Target, a TfoX C-terminal domain-containing protein from Bacilli (possibly a single domain of it): MKISQMKNLGEVNEAKLNQVGIMNSESLIRLGTEQAFLKVRDLVDDGACMNFLLALEGAIQDVPKKEITSERKTALQAFYRQVCSEK

Starting nanobody (VHH): QVQLQESGGGLVQAGGSLTLSCAVSGLTSSNYVIGWFRQAPGKEREFVAAIYLGGGSTYYTDSVKGRFTISRDNAKNTVFLQMNSLKPEDTAVYYCAALSLLKSNLLVDRGSYDYWGQGTQVTVSS

Folding the sequences together gives this model.
């Protein structure tokens, strides 16, 4: 299905993902959260934030962002700090 | 500890249907993907389908899209693979496996799955 039909992701997020070749839900789910975030941040939007990272995760799992477990959020926060501290 | 047990394999004619079950125990959270893989004689174990236990997102390899459906029973911790329109090339040992989301979400990579069942044989006769 279209990216903008997934939970947590709208047309703005879809446009960014499309610019890096991620055109549908299947491609996003196959690629995974961290790699999709890096592609968008590195190639389209160097201001991509933790909220976008969580939106990707919730969309891929098909849960609202608030329902992502605390353990998974902690892993994503550590990933985010590592990649964003590199400027 | 996570344990997986497949059942439901058997012999079926081409065009037929079968439902495989994977009983999953030992999960402490919904931070897992459950996947089905298959291995035909002389071939490597290949990805078939996966489901996120949390939200129920699914992903299928191209050769089974539209024919196979992966699902779960939340109350019983069982994952199902409904296989329709079976072809002789679907003949294989089918394995279920668990991937911890604390490590990755690389669904198609068999090396990312930490826990495996012992497999169930599916044979599709022409």
């Amino acid at each position: 299905m279209k990216i903008s039909q997934m939970k947590n992701l709208g047309e703005v997020n879809e446009a960014k993902l499309n610019q890096v070749g991620i055109m549908n839900s299947e491609s996003l789910i196959r690629l995974g959260t961290e790699q999709a975030f890096l592609k968008v941040r590195d190639l389209v939007d160097d201001g991509a934030c933790m909220n976008f990272l969580l939106a990707l995760e919730g969309a891929i799992q098909d849960v609202p962002k608030k329902e992502i477990t605390s353990e998974r959020k902690t892993a994503l926060q550590a990933f985010y700090r590592q990649v964003c501290s590199e400027k | 500890q996570v344990q997986l047990q497949e059942s439901g394999g058997g012999l079926v004619q081409a065009g037929g249907s079968l439902t495989l079950s994977c009983a999953v125990s030992g999960l402490t959270s919904s931070n897992y993907v459950i996947g089905w893989f298959r291995q035909a004689p002389g071939k490597e174990r290949e990805f078939v389908a996966a489901i996120y236990l949390g939200g129920g997102s699914t992903y299928y390899t191209d050769s089974v899209k539209g024919r196979f459906t992966i699902s779960r029973d939340n109350a019983k911790n069982t994952v199902f693979l409904q296989m329709n329109s079976l072809k002789p090339e679907d003949t294989a040992v089918y394995y279920c496996a668990a991937l911890s989301l604390l490590k990755s979400n690389l669904l198609v990579d068999r090396g990312s799955y930490d826990y495996w069942g012992q497999g169930t044989q599916v044979t599709v006769s022409s």

The site was a largely helical surface, rich in charged residues. The binder's CDR2 set Tyr52 and Ser57 against target Ile60 and Gln61, and Tyr59 against target Glu26 and Arg30. CDR1 reached target Thr69, while CDR3 met target Arg30, Gly32, Thr33, Glu71 and Arg72. Residues are numbered sequentially along each chain, not by an antibody scheme.

All structures and binding outcomes here were computed, not measured in a laboratory. Each mutant was built on and compared with the reference, the best design up to that point.

## Mutant 1: G55R/V108D

The model suggested that G55R/V108D left affinity far lower than before. Binder Gly55 had grazed target Gln61, Asp62 and Val63, and binder Val108 had rested on target Arg30. Both new charges had opposite charges nearby, yet the mutant could not be placed reliably. Arginine may have crowded CDR2, or aspartate may have spoiled the valine's packing.

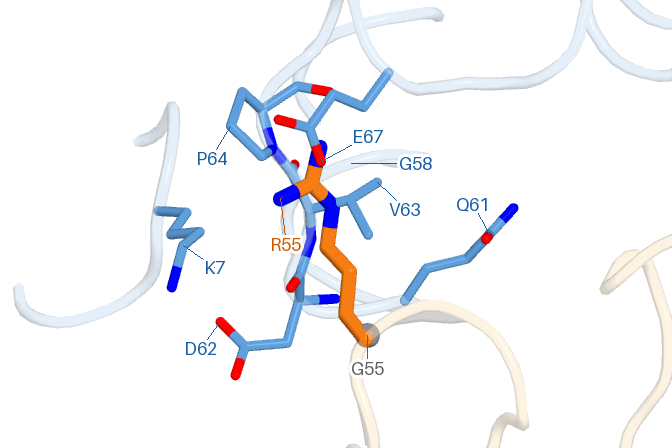
G55R overlaid on the reference pose near target Gln61, Asp62 and Val63, with the old residue gray, the new one orange and the target blue. The close-ups each come from a single predicted structure, whose polar contacts are dashed; a bond that most other predictions lack is treated as absent in the text.

## Mutant 2: S57R/Y59K

Against the reference, S57R/Y59K was predicted to make a much poorer binder. Binder Ser57 had hydrogen-bonded to the backbone of target Ile60, while binder Tyr59 had lain against target Glu26 and Arg30, hydrogen-bonding to the latter. No dependable pose emerged. Trading a broad ring for a positive charge beside that arginine was one plausible cost.

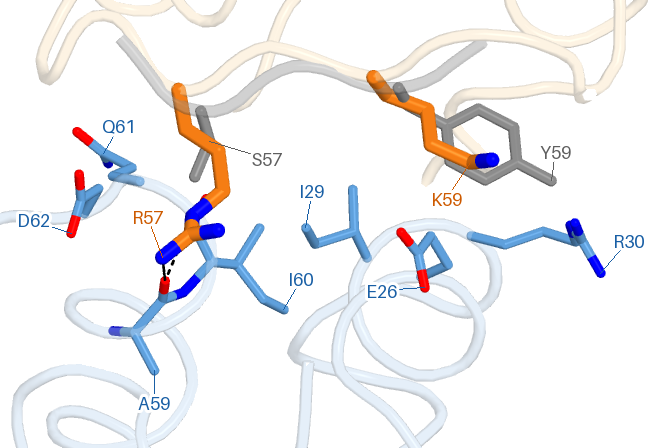
S57R/Y59K with target Glu26, Arg30, Ile60 and Gln61.

## Mutant 3: G55D/G56D

When G55D/G56D was introduced, the modelled complex was far weaker. Both binder glycines had brushed target Gln61, and the mutant's position was uncertain. Glycine permits backbone angles that other residues resist, so the aspartates may have strained the turn, or been repelled by target Asp62.

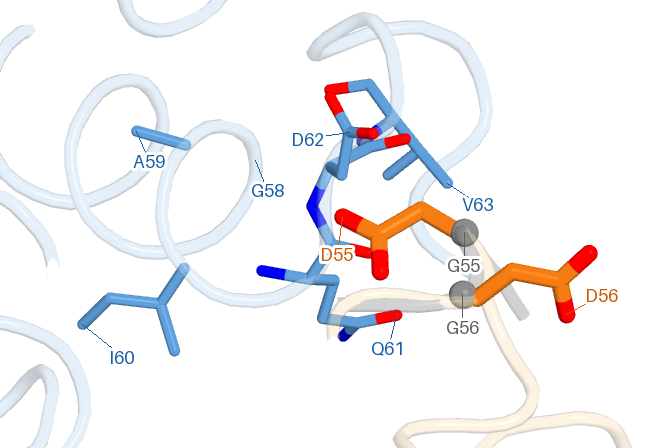
G55D/G56D overlaid on the reference pose beside target Gln61, Asp62 and Val63.

## Mutant 4: G55A/L101M

Between G55A/L101M and the reference, the mutant was the weaker predicted binder. Binder Gly55 had skimmed the target, and the backbone of binder Leu101 had hydrogen-bonded to target Arg72. Methionine could in principle keep such a bond, and without a trustworthy pose the loss went unexplained.

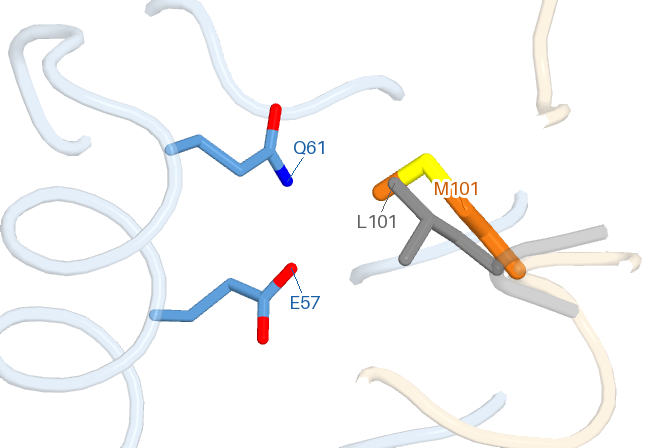
L101M with target Glu57 and Gln61.

## Mutant 5: N31D/L106V

Versus the reference, N31D/L106V was predicted to bind better. Binder Asp31 kept the asparagine's hydrogen bond and packing with target Thr69, although its charge sat near target Glu71. Binder Leu106 had only grazed target Leu31, and valine made no lasting contact. A carboxylate may have accepted the hydrogen bond more strongly, but neither substitution was tested alone. Both were carried forward.

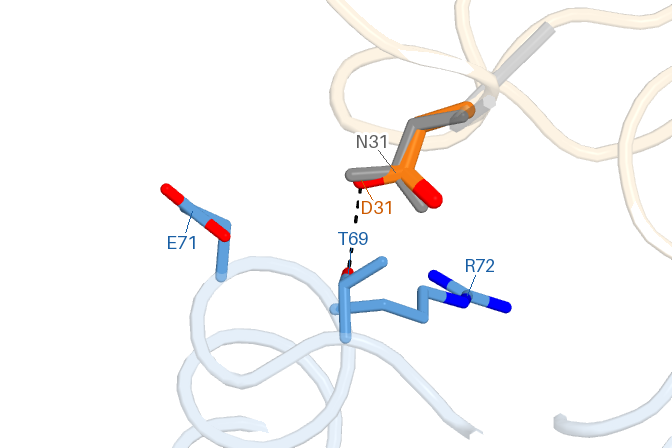
N31D with target Thr69, Glu71 and Arg72.

## Mutant 6: D31E/Y52N

The model suggested that D31E/Y52N lowered affinity sharply, and it gave no reliable pose. Glutamate's extra length may have upset the hydrogen bond to target Thr69. Asparagine, small and polar, probably could not cover target Ile60 and Gln61 as the ring of binder Tyr52 had.

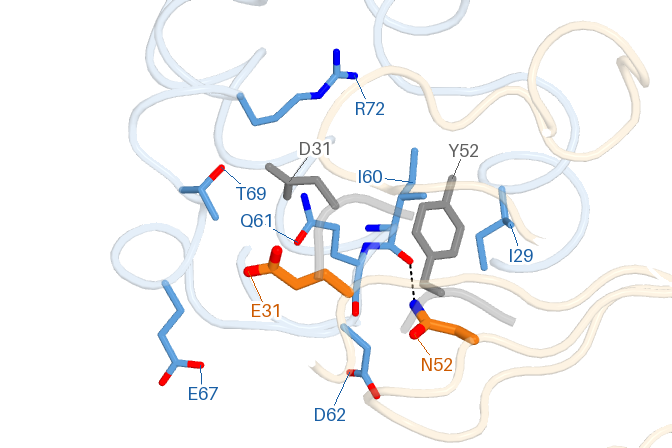
D31E/Y52N with target Ile60, Gln61 and Thr69.

## Mutant 7: Y52H/S57G

Against the reference, Y52H/S57G was predicted to leave a far poorer binder. Binder Tyr52 had covered target Ile60 and Gln61, and binder Ser57 had hydrogen-bonded to the backbones of target Ile60 and Asp62. The mutant's placement was unresolved, but a smaller, more polar ring and a missing hydroxyl could each have loosened this patch.

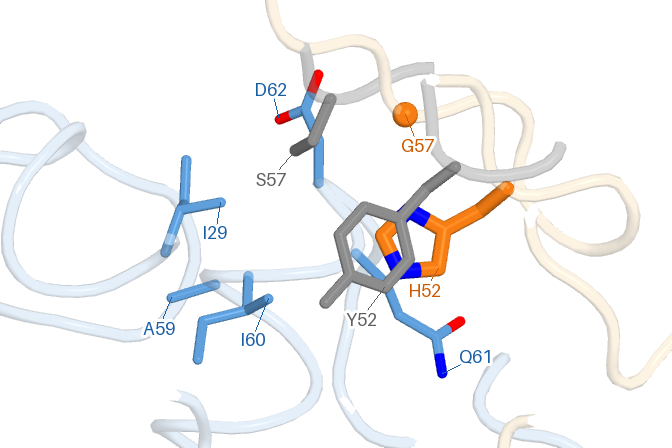
Y52H/S57G with target Ile29, Ile60, Gln61 and Asp62.

## Mutant 8: Y52F

When Y52F was introduced alone, the computed complex was much weaker, with no convincing pose. Phenylalanine retained the ring that had met target Ile60 and Gln61 and lacked only the hydroxyl. This implied an important polar role for that group, although the reference's contacts showed no hydrogen bond to account for it.

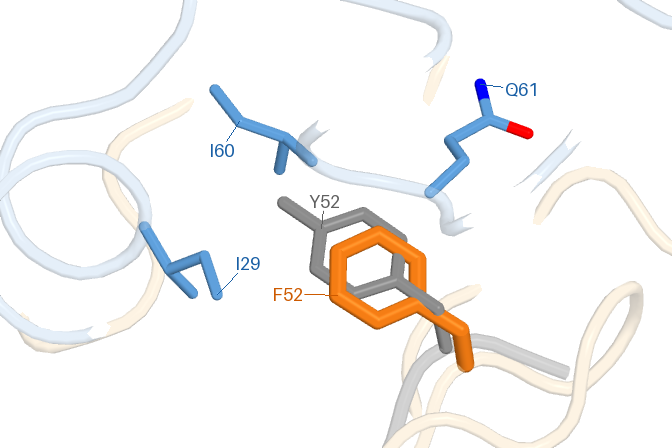
Y52F with target Ile29, Ile60 and Gln61.

## Mutant 9: S57R/Y59H

Set beside the reference, S57R/Y59H bound more weakly in the prediction. Binder Arg57 kept the serine's bond to the backbone of target Ile60, added one to target Ala59, and formed a salt bridge with target Asp62. Binder His59 still touched target Glu26 and Ile29 but lost the tyrosine's hold on target Arg30. A backbone hydrogen bond between binder Gly55 and target Gln61 also disappeared. These losses apparently outweighed the arginine's new contacts.

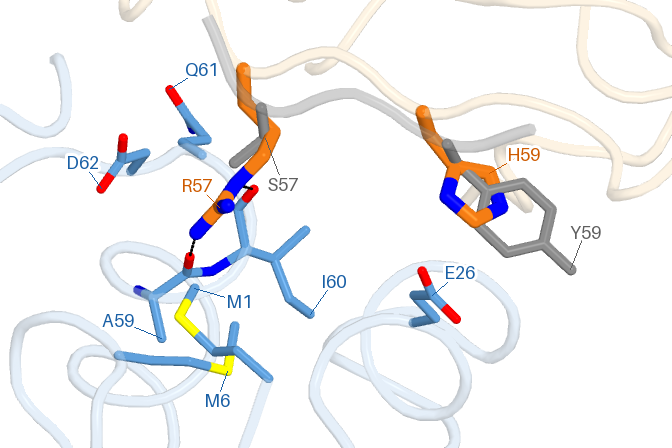
S57R/Y59H with target Glu26, Ala59, Ile60 and Asp62.

## Mutant 10: Y52G/G55A

Versus the reference, Y52G/G55A was expected to bind far worse. Glycine removed the ring that had covered target Ile60 and Gln61, while alanine added a methyl where the binder's backbone had bonded to that of target Gln61. No pose was secure, though the missing ring fitted the earlier losses at binder position 52.

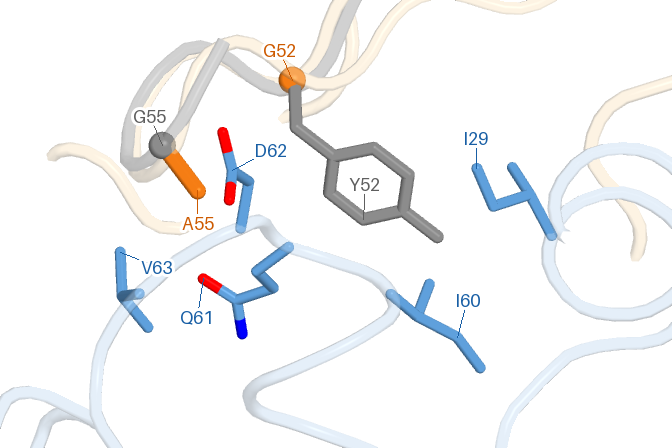
Y52G/G55A overlaid on the reference pose near target Ile60, Gln61 and Val63.

## Mutant 11: Y59L/L107Y

The model suggested that Y59L/L107Y left affinity far lower. Binder Tyr59 had spanned target Glu26, Ile29 and Arg30, and binder Leu107 had just reached the same isoleucine. The new arrangement was uncertain. Branched leucine may have been a poor stand-in for a flat ring, or the new tyrosine too bulky.

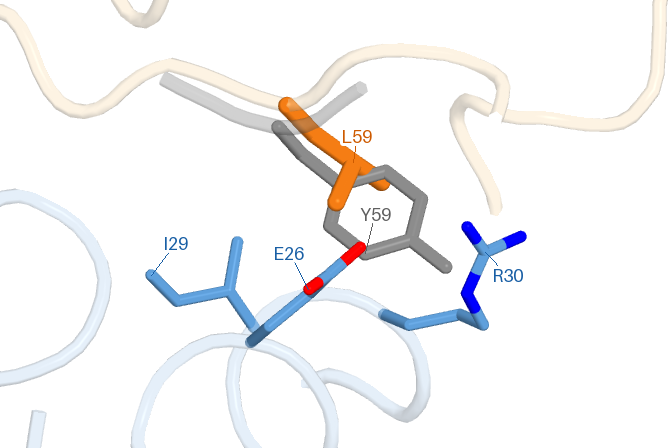
Y59L with target Glu26, Ile29 and Arg30.

## Mutant 12: G54L

Against the reference, G54L was predicted to make a far better binder. Binder Gly54 had scarcely reached target Val63, whereas leucine packed against both that valine and target Gln61. The gain belonged to this one substitution and probably came from burying nonpolar surface that glycine had left open. Leu54 joined the reference.

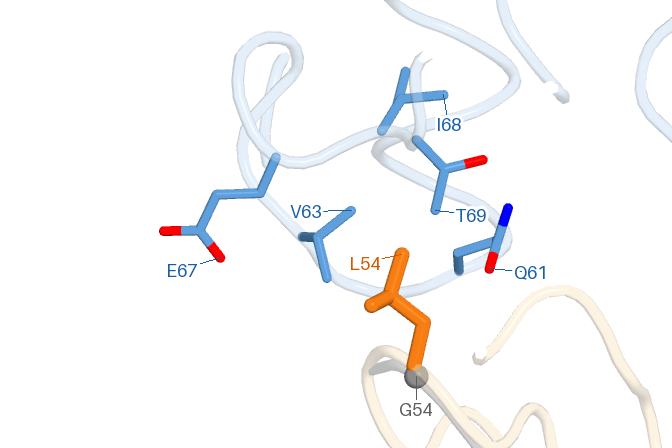
G54L with target Gln61 and Val63.

## Mutant 13: N105S

When N105S was introduced, the modelled complex was about as tight as before. Binder Asn105 had hydrogen-bonded to target Glu34, and serine found no stable partner. Target Ile29 meanwhile gained contact with binder Leu107 and lost it with binder Tyr59. The hydrogen bond seemed to be worth little, perhaps because water could replace it. The reference kept Asn105.

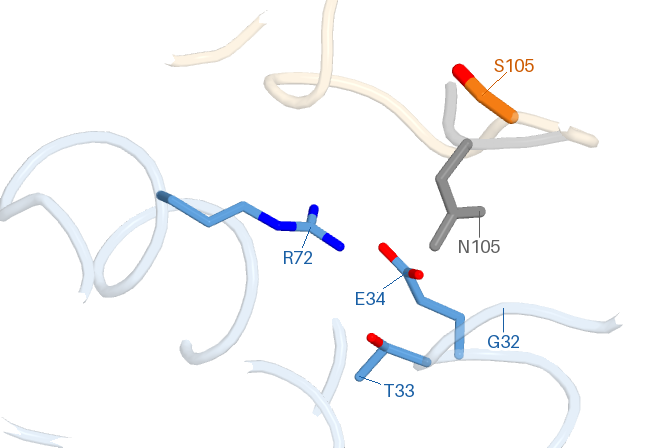
N105S with target Gly32, Thr33 and Glu34.

## Mutant 14: Y59F/L107D

Between Y59F/L107D and the reference, the mutant was the tighter predicted binder. Binder Phe59 stayed on target Ile29 and Arg30, without the tyrosine's hydrogen bond or its contact with target Glu26. Binder Asp107 lay against target Gln35, whereas leucine had grazed target Ile29.

Elsewhere, binder Asp109 took over from Val108 in packing against target Arg30 and formed a salt bridge with it. This may have outweighed the hydrogen bonds lost from binder Ser57 to target Asp62 and from binder Asn105 to target Glu34. Neither substitution could be credited alone, and both were carried forward.

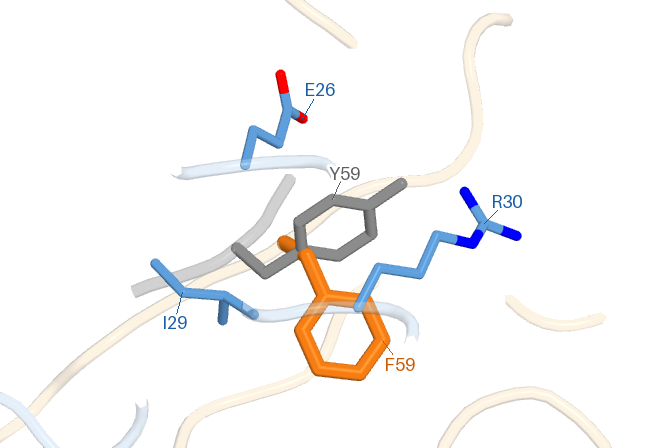
Y59F with target Glu26, Ile29 and Arg30.

## Mutant 15: F59Y/V106L

Versus the reference, the double reversion F59Y/V106L was computed to bind far worse. Binder Tyr59 kept contact with target Arg30 but exchanged target Ile29 for Glu26. The backbone of binder Val106 had by now formed a hydrogen bond to target Glu34, while leucine merely brushed target Leu31 and Gly32. Either change could have contributed.

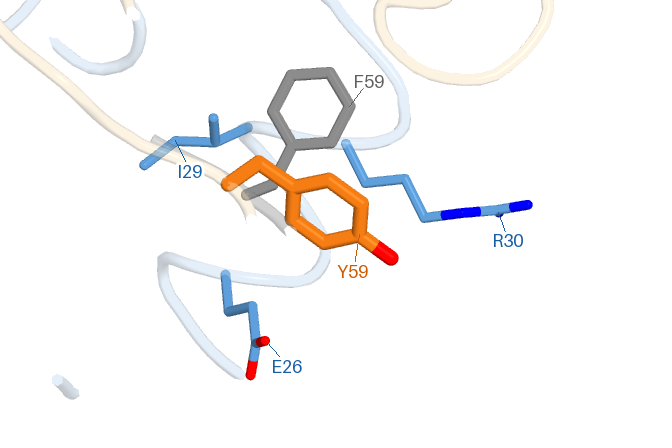
F59Y with target Glu26, Ile29 and Arg30.

## Mutant 16: L102G/V106D

The model suggested that L102G/V106D reduced affinity greatly. Binder Leu102 had leaned on target Glu71, and the backbone of binder Val106 had bonded to target Glu34. Neither replacement held a contact, the binder shifted, and its Phe59 left target Ile29. Glycine may have slackened CDR3, and aspartate may have been repelled by target Glu34.

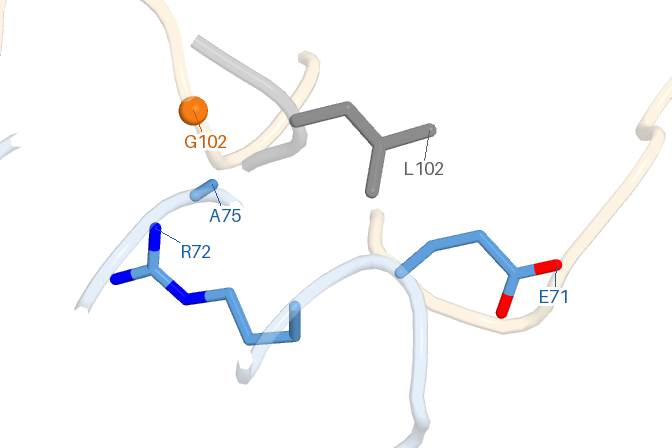
L102G with target Glu71, Arg72 and Ala75.

## Mutant 17: Y52D/L102R

Against the reference, Y52D/L102R was predicted to give a much poorer binder, with no credible pose. In this reference, binder Tyr52 packed against target Ile29, Ile60 and Gln61 and hydrogen-bonded to the backbone of Ile29. Aspartate probably suited that partly nonpolar patch badly. Arginine at binder position 102 might have paired with target Glu71, but the prediction showed no rescue.

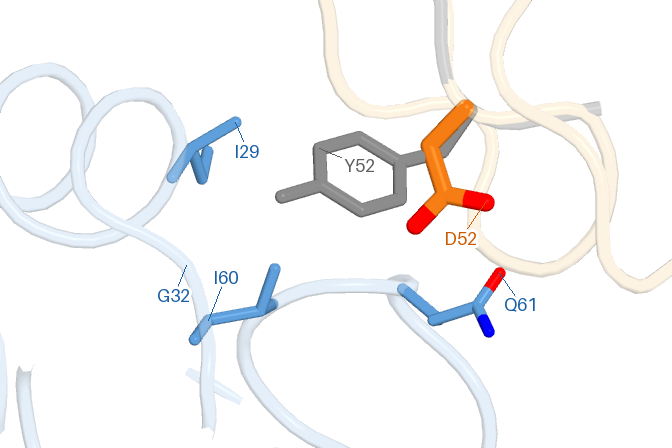
Y52D overlaid on the reference pose near target Ile29, Ile60 and Gln61.

## Mutant 18: S100D/N105S

When S100D/N105S was introduced, the predicted complex was weaker. Binder position 100 made no persistent contact before or after, and binder position 105 moved from target Phe79 to Glu34. Binder Leu102 and Val108 gained packing on target Arg72 and Arg30, respectively, but binder Phe59 lost target Ile29. The earlier neutral result for N105S pointed toward S100D, though only tentatively, since the reference had changed.

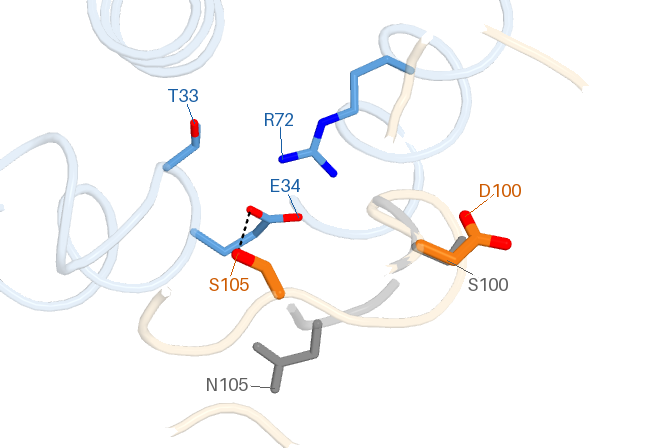
S100D/N105S near target Thr33, Glu34 and Arg72, with the reference binder overlaid on the mutant's pose.

## The resulting design

The best design was mutant 14: QVQLQESGGGLVQAGGSLTLSCAVSGLTSSDYVIGWFRQAPGKEREFVAAIYLLGGSTFYTDSVKGRFTISRDNAKNTVFLQMNSLKPEDTAVYYCAALSLLKSNVDVDRGSYDYWGQGTQVTVSS

It carried N31D/G54L/Y59F/L106V/L107D and was predicted to bind far better than the starting nanobody, with a confidently modelled interface.

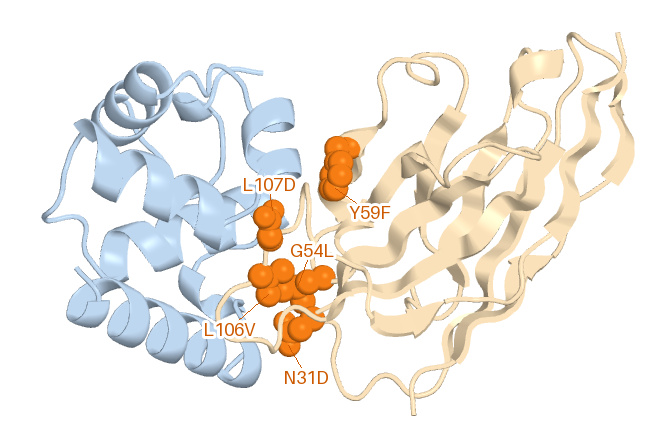
The whole final complex, with the target pale blue, the binder pale orange and the side chains that differ from the start as orange spheres.

## What the target wants

The predictions favored a CDR2 fitted closely to target Ile29, Ile60, Gln61 and Val63. The clearest evidence was for binder Leu54, which added nonpolar packing, and binder Tyr52, whose ring and hydroxyl both engaged the target in the final model. Every mutant replacing Tyr52 scored far worse, even with phenylalanine. Small binder residues Gly55 and Ser57 bonded to the target's backbone and seemed best retained, although they were only changed alongside other residues. Binder position 59 appeared to need a six-membered aromatic ring against target Ile29 and Arg30.

Around this core, the favored binder placed Asp31 on target Thr69, Leu102 on target Glu71 and Asp107 on target Gln35. Its Leu101 and Val106 backbones bonded to target Arg72 and Glu34, and its Asp109 and framework Lys65 formed salt bridges with target Arg30 and Glu26, respectively. None of these contributions was isolated.

The predictions argued against charged residues at binder positions 55 to 57, lysine, histidine or leucine at 59, and glycine or arginine at 102, all on evidence from paired substitutions. Adding a charge opposite a target charge was not enough when existing packing or backbone hydrogen bonds were given up in the same mutant.